Interviewer: The binder covers a patch of helices and glycine-rich loops, where hydrophobic side chains lie among charged ones. It belongs to our target, a tripartite tricarboxylate transporter substrate binding protein from Comamonadaceae.

The target sequence: MNLIVPYPAGGGSDINARLAAPELSRLLGQPAIVDNVPGASGSLGVMKAANAPADGTALLLGSPMELMLTPLTLSSARYKAEDFRPIGVMAVTSMVLLARKDLGAGSVDELIALLRRPDTKELSYGSIGPGSLYHLLGERFMQQTGTKMLHVPYKGFAPLVNDLLGGQIDLVFAPLAGNVPDLLDAGKVKALGIAASAPHERFTAIPLIRNSKGLDDFVYSLWAGIQVSHRVPEEAQQRLHTAFNQMMLKPELRRALELGGSKVAPEQTLAELRRGYQADMERYRAIAKSVNLRPE

The starting minibinder: MSVEILRLAAMQVINQYGNEEEREVVFKFIEENKDIDDPEDFLEALEKFLKKSGSVDEKVLKKLMKELKEFLKEHR

Computed backbone of the complex, before any changes:
């Protein structure tokens, strides 16, 4: 079996695959090998998985970024999210709207009011680059609320966070992961809202963005999981799913996922996984259409 | 617990708290020390190496070692 990873070795997705491969090998009785296929915003790895034999031996370690966003932003990504079926989700991170600690707004509603004041200096939000989820969430927020913010792109999360801490930018839509929890605990940044359908388990006081007027569909998460081609027979998908659920019971695997800054995903049925996959695909397509995202 | 899972845990922690240079230092150590087959020996060697190199910030080093020592203790 090949567990295809659409990003370079050493990153979070590669580590998740290397945690999974020995367990899948044991549970399925055949070798599982990690195969890093980076490039073109993850699309080269996804295309390799899509073109592989549909016998259940080609697994993708995928996320919504390369499965759902990249095909909407890159014309050479010659696949659709519908070409894949979820086998299981390993880890989930919610998106959170962070603000510099001294911003004159403590909630999404206060931010909207602040943005609508004609005498307010234009506020800025950071992203990790044009077309990134960080960028699209800022654009979607402005569109749904009728507000304006200046987009400031960065080449990575670290320089973006440094500028938020220094007050050079006002806001960021970021994963609630890595050092962000520590920054929130220390009061170095504040969270105005979380793009989730339920309160965060640790940060229970962060309000849901969806509770603000016009934002009831503002739910966005980053998950990492295993998918196969939709052409894989249902019986093979069920065997893979059963092995996946058994793998996720291993305590040290679960803890290693948490050390990466994510929450371990709850066990789900294939039906639940397929509904969630479809819902996310519809959400990402809606956001891309709403901001006139065009493939390049 | 296998030493491989502990190596992967180390990579997870440094990816979360380290800068690009610090990640490269830890990843290189892991690649060059695949012969260590005991988790406690791996932690001891990693800590000694990082203290000597001086290329990892002291706060990051403390966070890394705390998380890995707790991880090993919980999953012996």
């Amino acid at each position: 079996m090949n567990l295809i990873v659409p990003y370079p070795a050493g990153g979070g997705s590669d580590i998740n695959a290397r945690l999974a491969a020995p367990e899948l090998s044991r549970l399925l009785g055949q070798p599982a090998i990690v195969d890093n296929v980076p490039g073109a915003s993850g699309s080269l790895g996804v295309m390799k998985a899509a073109n592989a034999p549909a016998d259940g031996t080609a697994l993708l370690l995928g996320s919504p970024m390369e499965l759902m966003l990249t095909p909407l932003t890159l014309s050479s990504a010659r696949y659709k999210a519908e070409d894949f079926r979820p086998i299981g989700v390993m880890a989930v991170t919610s998106m959170v709207l962070l603000a510099r600690k001294d911003l004159g707004a403590g909630s999404v509603d206060e931010l909207i009011a602040l943005l609508r004041r004609p005498d307010t200096k234009e506020l800025s939000y950071g992203s990790i680059g044009p077309g990134s989820l960080y960028h699209l969430l800022g654009e979607r927020f402005m569109q749904q609320t009728g507000t304006k913010m200046l987009h400031v792109p960065y080449k990575g999360f670290a320089p973006l966070v440094n500028d938020l801490l220094g007050g050079q930018i006002d806001l960021v839509f970021a994963p609630l992961a890595g050092n962000v929890p520590d920054l929130l605990d220390a009061g170095k940044v504040k969270a105005l809202g979380i793009a989730a359908s339920a309160p965060h388990e640790r940060f229970t006081a962060i309000p849901l963005i969806r509770n603000s007027k016009g934002l009831d569909d503002f739910v966005y998460s980053l998950w990492a999981g295993i998918q196969v081609s939709h052409r894989v027979p249902e019986e093979a998908q069920q065997r893979l799913h059963t092995a996946f659920n058994q793998m996720m019971l291993k305590p040290e695997l679960r803890r290693a996922l948490e050390l990466g800054g994510s929450k371990v995903a709850p066990e789900q049925t294939l039906a639940e996984l397929r509904r969630g996959y479809q819902a996310d695909m519809e959400r990402y397509r809606a956001i891309a259409k709403s901001v006139n995202l065009r493939p390049e | 617990m296998s030493v491989e899972i502990l190596r992967l845990a180390a990579m997870q922690v440094i990816n979360q708290y380290g800068n690009e240079e610090e990640r490269e230092v830890v990843f290189k150590f892991i690649e060059e020390n695949k012969d260590i087959d005991d988790p406690e020996d791996f932690l001891e060697a990693l800590e000694k190496f990082l203290k000597k190199s001086g290329s990892v910030d002291e706060k990051v080093l403390k966070k890394l070692m705390k998380e890995l020592k707790e991880f090993l203790k919980e999953h012996r």

How do the two meet?

Designer: Every structure and effect on binding we discuss is computed, not measured. The binder's first helix lies across target Ile15, Leu19 and Leu259, its second reaches the loop at target Gly10, and its fourth covers the target helix from Pro251 to Leu259.

Interviewer: What happens with Leu8→Phe/Asn15→Asp/Phe71→Tyr in the binder?

Designer: Predicted binding is far weaker. In the starting design, Leu8 rests against target Ile15, Arg18 and Leu19, Asn15 hydrogen-bonds to the backbone of target Gly10, and Phe71 lies on target Glu252, Arg255, Ala256 and Leu259. The variant cannot be placed reliably on the target, and no single change can be blamed. The start remains our baseline.

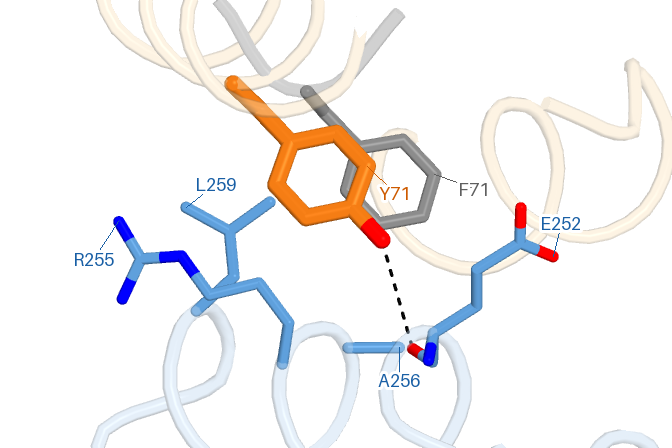
Phe71→Tyr, with the old side chain gray, the new one orange, and target Glu252, Arg255, Ala256 and Leu259 blue. Only one of the repeated predictions is pictured each time, with dashes for its possible hydrogen bonds; some don't hold up in repeat predictions, and the text doesn't count them.

Interviewer: And Ala9→Arg, in the first helix?

Designer: Predicted affinity decreases sharply. Ala9 only grazes target Leu259, and with arginine no dependable bound arrangement emerges. A long, charged side chain may not fit there, though the contacts cannot confirm that.

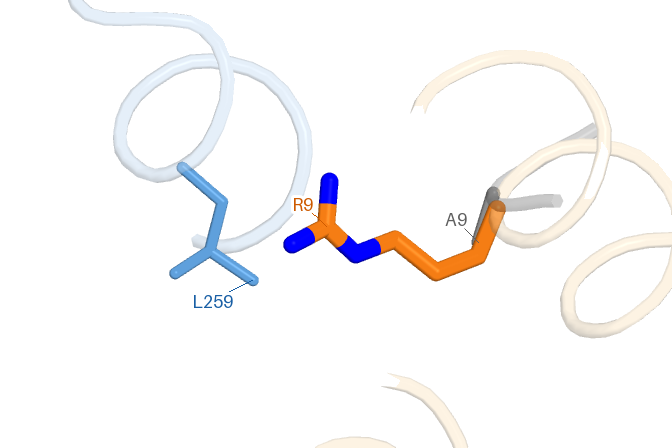
Ala9→Arg beside target Leu259.

Interviewer: How about Val13→Thr/Phe27→Ile/His75→Tyr?

Designer: That combination is predicted to be very harmful. In the baseline, Val13 touches target Leu259, Phe27 meets target Gly10, and His75 sits against target Pro251, Glu252 and Arg255. Three helices change at once and the variant's placement is uncertain, so the cause stays open.

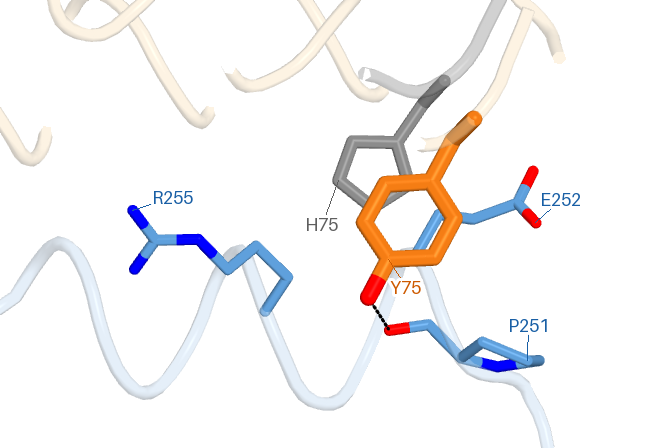
His75→Tyr with target Pro251, Glu252 and Arg255.

Interviewer: What does Gln16→Glu do?

Designer: It is expected to reduce affinity. Gln16, in the first helix, brushes the target around Gly178 and Gly260. Glutamate makes firmer contact with target Gly178, Gly260 and Gly261, including a hydrogen bond to the Gly178 backbone, so contacts alone don't explain the loss. Perhaps a negative charge is unwelcome near target Asp182.

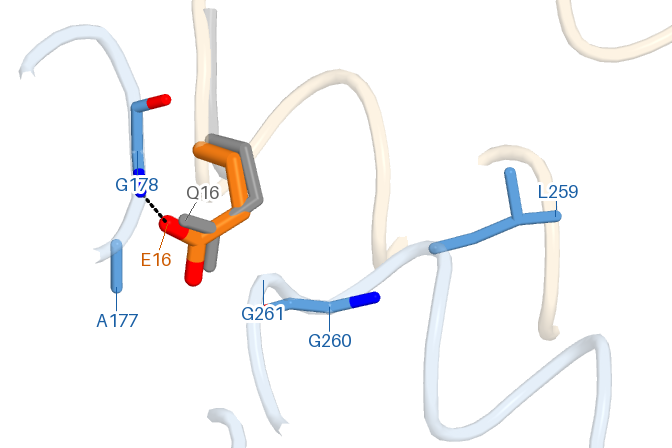
Gln16→Glu among target Ala177, Gly178, Leu259, Gly260 and Gly261.

Interviewer: And that change within Ile5→Pro/Gln16→Glu/Phe71→Ser?

Designer: Predicted binding is much weaker than the baseline's, with no trustworthy model of the complex. Ile5 and Phe71 both originally touch target Glu252. Proline could disturb the first helix, and serine removes a broad aromatic surface, but their effects cannot be separated.

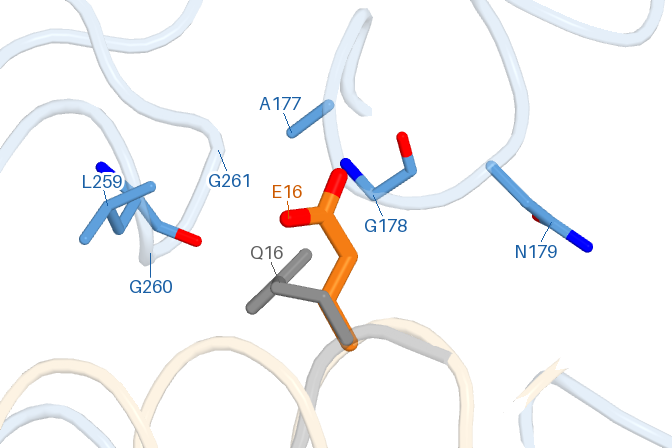
Gln16→Glu near target Gly178, Asn179 and Leu259, with the variant laid onto the earlier design's pose.

Interviewer: What about Leu8→Ala?

Designer: Predicted affinity increases, and this becomes the baseline. Where leucine touches target Ile15, Arg18 and Leu19, alanine keeps only Leu19. Its neighbours gain, however: binder Glu4, Ile5 and Met11 now reach target Pro22, Leu19 and Arg18, respectively. The smaller side chain seems to let the first helix settle against the target, even though binder Glu67 loses its salt bridge to target Arg255 and its contact with Leu259.

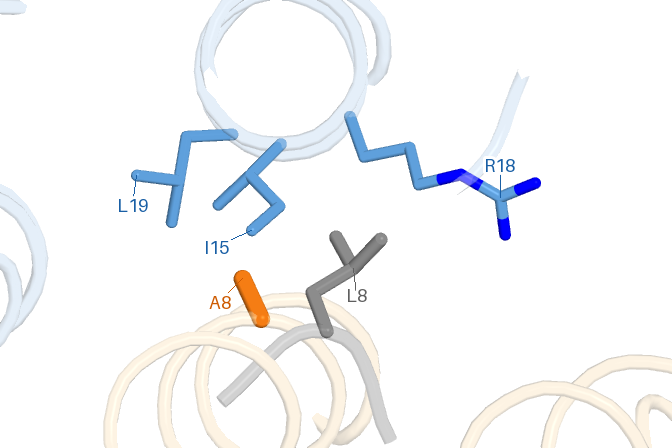
Leu8→Ala facing target Ile15, Arg18 and Leu19.

Interviewer: From there, how does Glu4→Ser fare?

Designer: Predicted affinity is about the same. Either residue, near the start of the first helix, touches target Pro22, so that contact apparently needs no charge. Binder Gln16 gains a hydrogen bond to the backbone of target Leu259, while binder Lys34 approaches the similarly charged target Arg18. Glu4 stays.

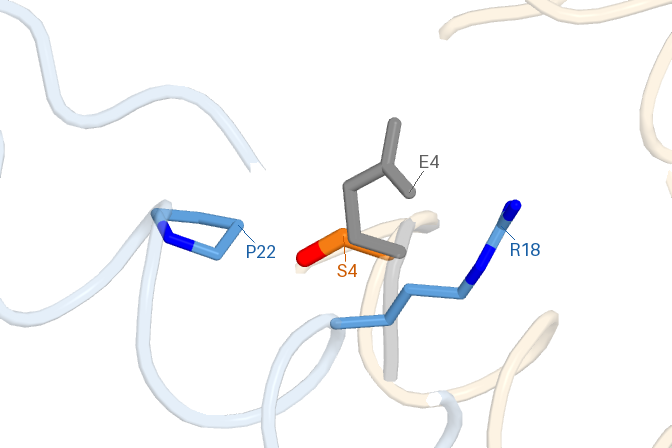
Glu4→Ser with target Arg18 and Pro22.

Interviewer: And His75→Phe, in the fourth helix?

Designer: It is expected to enhance affinity, and it is carried forward. Both rings lie against target Pro251, Glu252 and Arg255. With the partners unchanged, my inference is that a more hydrophobic ring better suits the proline and the carbon stretches of those charged side chains.

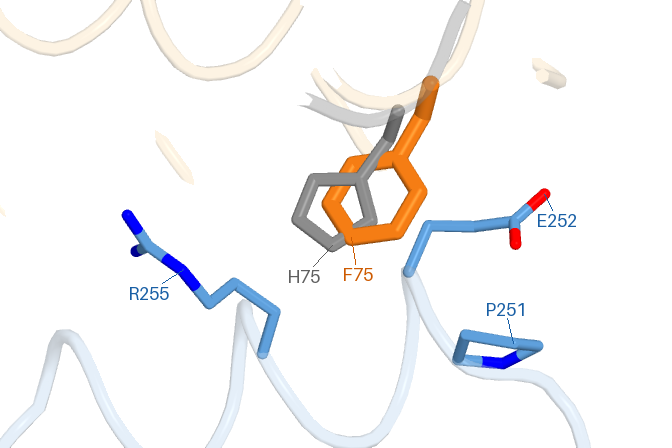
His75→Phe against target Pro251, Glu252 and Arg255.

Interviewer: What comes of Gln12→Ala?

Designer: It is predicted to be harmless, with no clear gain. Gln12, in the first helix, contacts target Ile15, Leu259 and Gly260 and hydrogen-bonds to the backbone of target Ala256. Alanine retains only Ile15, while binder Met1 and Ile5 lose touch with target Glu252 and Leu253, respectively. Those contacts appear dispensable, but the baseline stands.

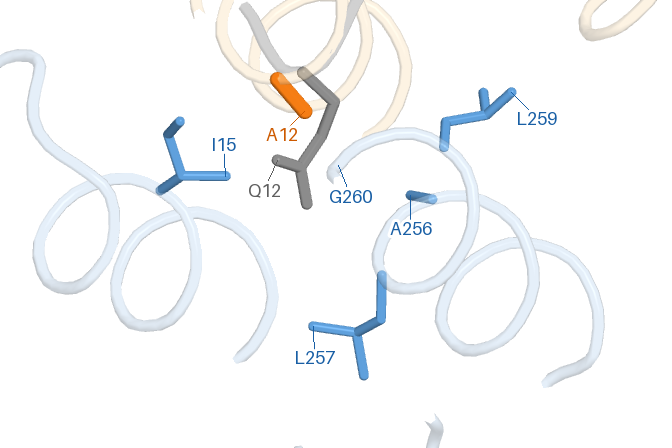
Gln12→Ala with target Ile15, Ala256, Leu259 and Gly260.

Interviewer: And Gln12→Asn instead?

Designer: Predicted binding is essentially unchanged. The shorter amide keeps glutamine's partners and its hydrogen bond, and binder Val13 picks up contact with target Leu259. The position looks tolerant, and the change is not adopted.

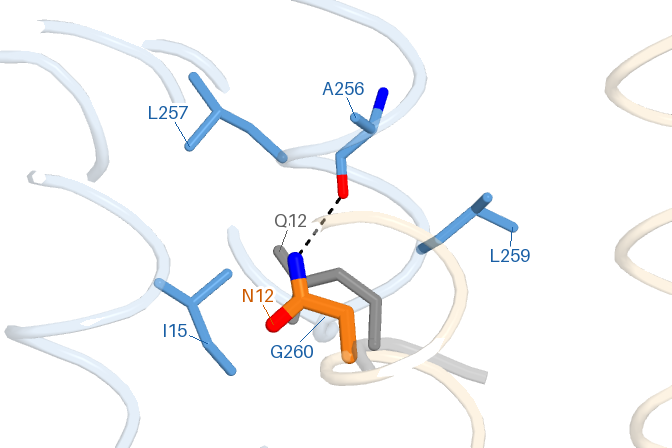
Gln12→Asn with target Ile15, Ala256, Leu259 and Gly260.

Interviewer: What about Glu44→Asp?

Designer: It is predicted to be neutral. This third-helix position has no lasting contact with the target in either form, and the charge is conserved. Glu44 remains.

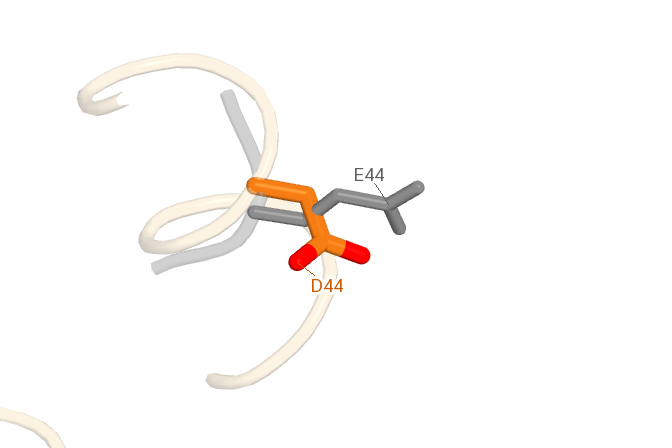
Glu44→Asp, with no target residue near enough to draw.

Interviewer: How does Ala8→Val compare with the baseline?

Designer: Predicted affinity decreases, so alanine stays. Valine touches target Arg18 as well as Leu19, but the binder loses contacts with the nearby loop: Met11 and the Asn15 hydrogen bond no longer reach target Gly10, and Phe27 leaves target Ala9. Since leucine also fares worse than alanine, bulk here probably hinders the seating of the helix.

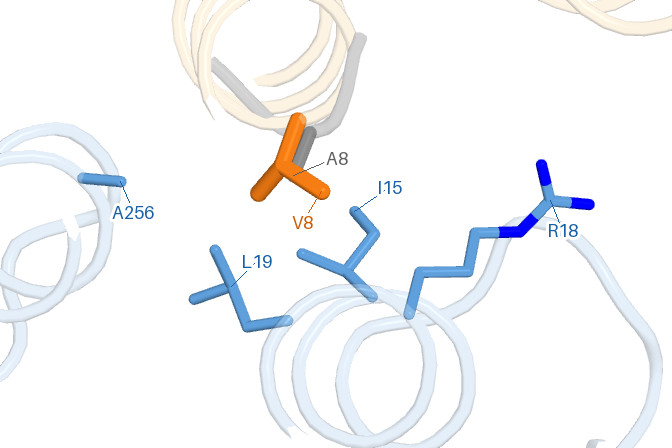
Ala8→Val among target Ile15, Arg18, Leu19 and Ala256.

Interviewer: What happens with Gln12→Ala/Gln16→Arg/Glu24→Met?

Designer: Predicted binding is stronger, and all three changes enter the baseline. Where Gln16 only skims the surface, arginine hydrogen-bonds to the backbones of target Gly178 and Leu259, lies along Gly178, Asn179, Gly260 and Gly261, and forms a salt bridge with Asp182. It also comes near the positive target Arg202.

Ala12 keeps only target Ile15, and position 24, in the second helix, makes no persistent contact before or after. Binder Val13 and Asn15 gain target Leu259 and Ile15, respectively, while Ile5 loses target Leu253. Arginine is a plausible contributor, but this variant doesn't isolate it.

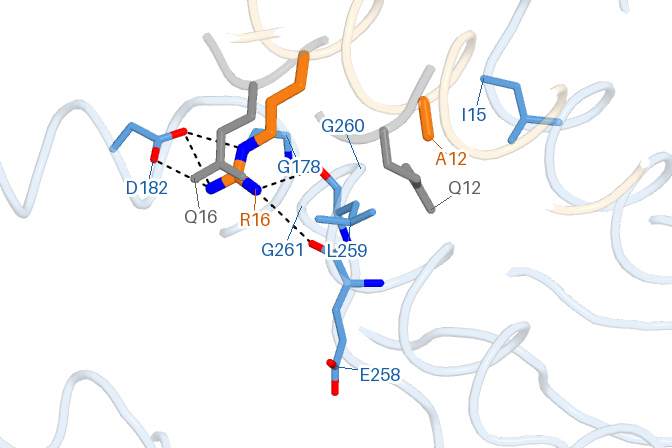
Gln16→Arg and Gln12→Ala with target Ile15, Gly178, Asp182, Leu259 and Gly260.

Interviewer: And Arg23→Thr, in the second helix?

Designer: Predicted affinity holds about level. Arg23 has no stable target partner, and threonine just brushes target Gly10. Binder Ile5, Met11 and Ala12 lose their respective contacts with target Leu19, Arg18 and Ile15, at no evident cost. The baseline keeps Arg23.

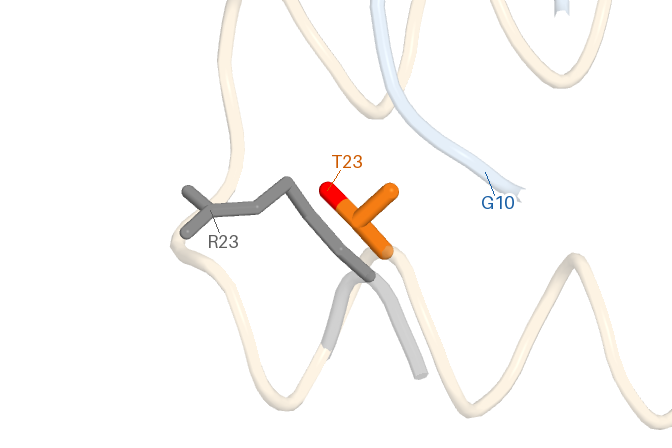
Arg23→Thr near target Gly10.

Interviewer: What does Arg16→Thr do?

Designer: It is predicted to be harmful. Threonine keeps the hydrogen bond to the backbone of target Leu259 but loses arginine's other contacts, including the Asp182 salt bridge. Binder Ala12 shifts from target Ile15 to Leu259, Glu74 loses its salt bridge to target Arg255, and Lys34 nears the like-charged target Arg18. This suggests that arginine's reach and charge matter, and Arg16 stays.

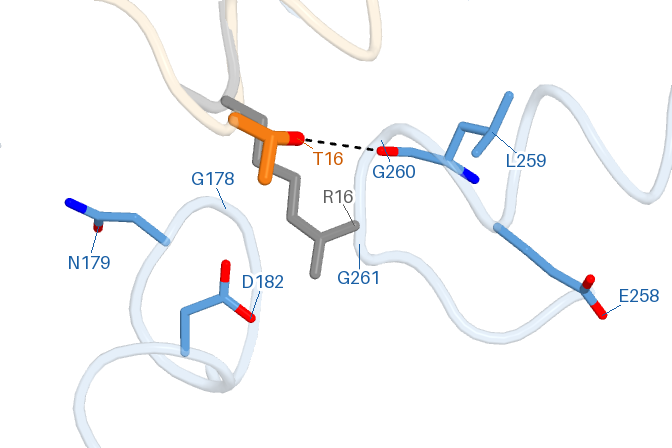
Arg16→Thr with target Gly178, Asn179, Asp182 and Leu259.

Interviewer: Which design comes out best overall?

Designer: The one carrying Leu8→Ala/Gln12→Ala/Gln16→Arg/Glu24→Met/His75→Phe. Its predicted binding is far stronger than the starting design's, and its interface is modelled with confidence.

Its sequence: MSVEILRAAAMAVINRYGNEEERMVVFKFIEENKDIDDPEDFLEALEKFLKKSGSVDEKVLKKLMKELKEFLKEFR

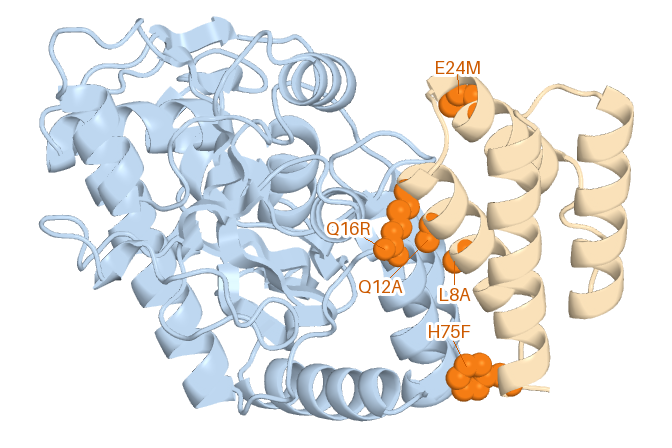
The whole final complex, with the target pale blue, the binder pale orange and side chains that differ from the start as orange spheres.

Interviewer: So what does this target want from a binder?

Designer: Along the first helix, the predictions favor a very small side chain at position 8, facing target Leu19, and a long, positive one at 16, reaching target Asp182 and the backbone nearby. Binder Ile5, Met11 and Val13 supply hydrophobic contact, Asn15 and Phe27 meet the target's Gly10 loop, and position 12 accepts alanine or either amide.

On the fourth helix, they favor phenylalanine over histidine at 75, beside the ring of Phe71. Binder Glu31 and Glu74 add salt bridges to target Arg18 and Arg255, respectively, though neither they nor Phe71 are tested alone.

The predictions argue against leucine or valine at 8, arginine at 9, and glutamate or threonine at 16. They also favor judging the whole interface, since a side chain can gain contacts of its own while its neighbours lose theirs.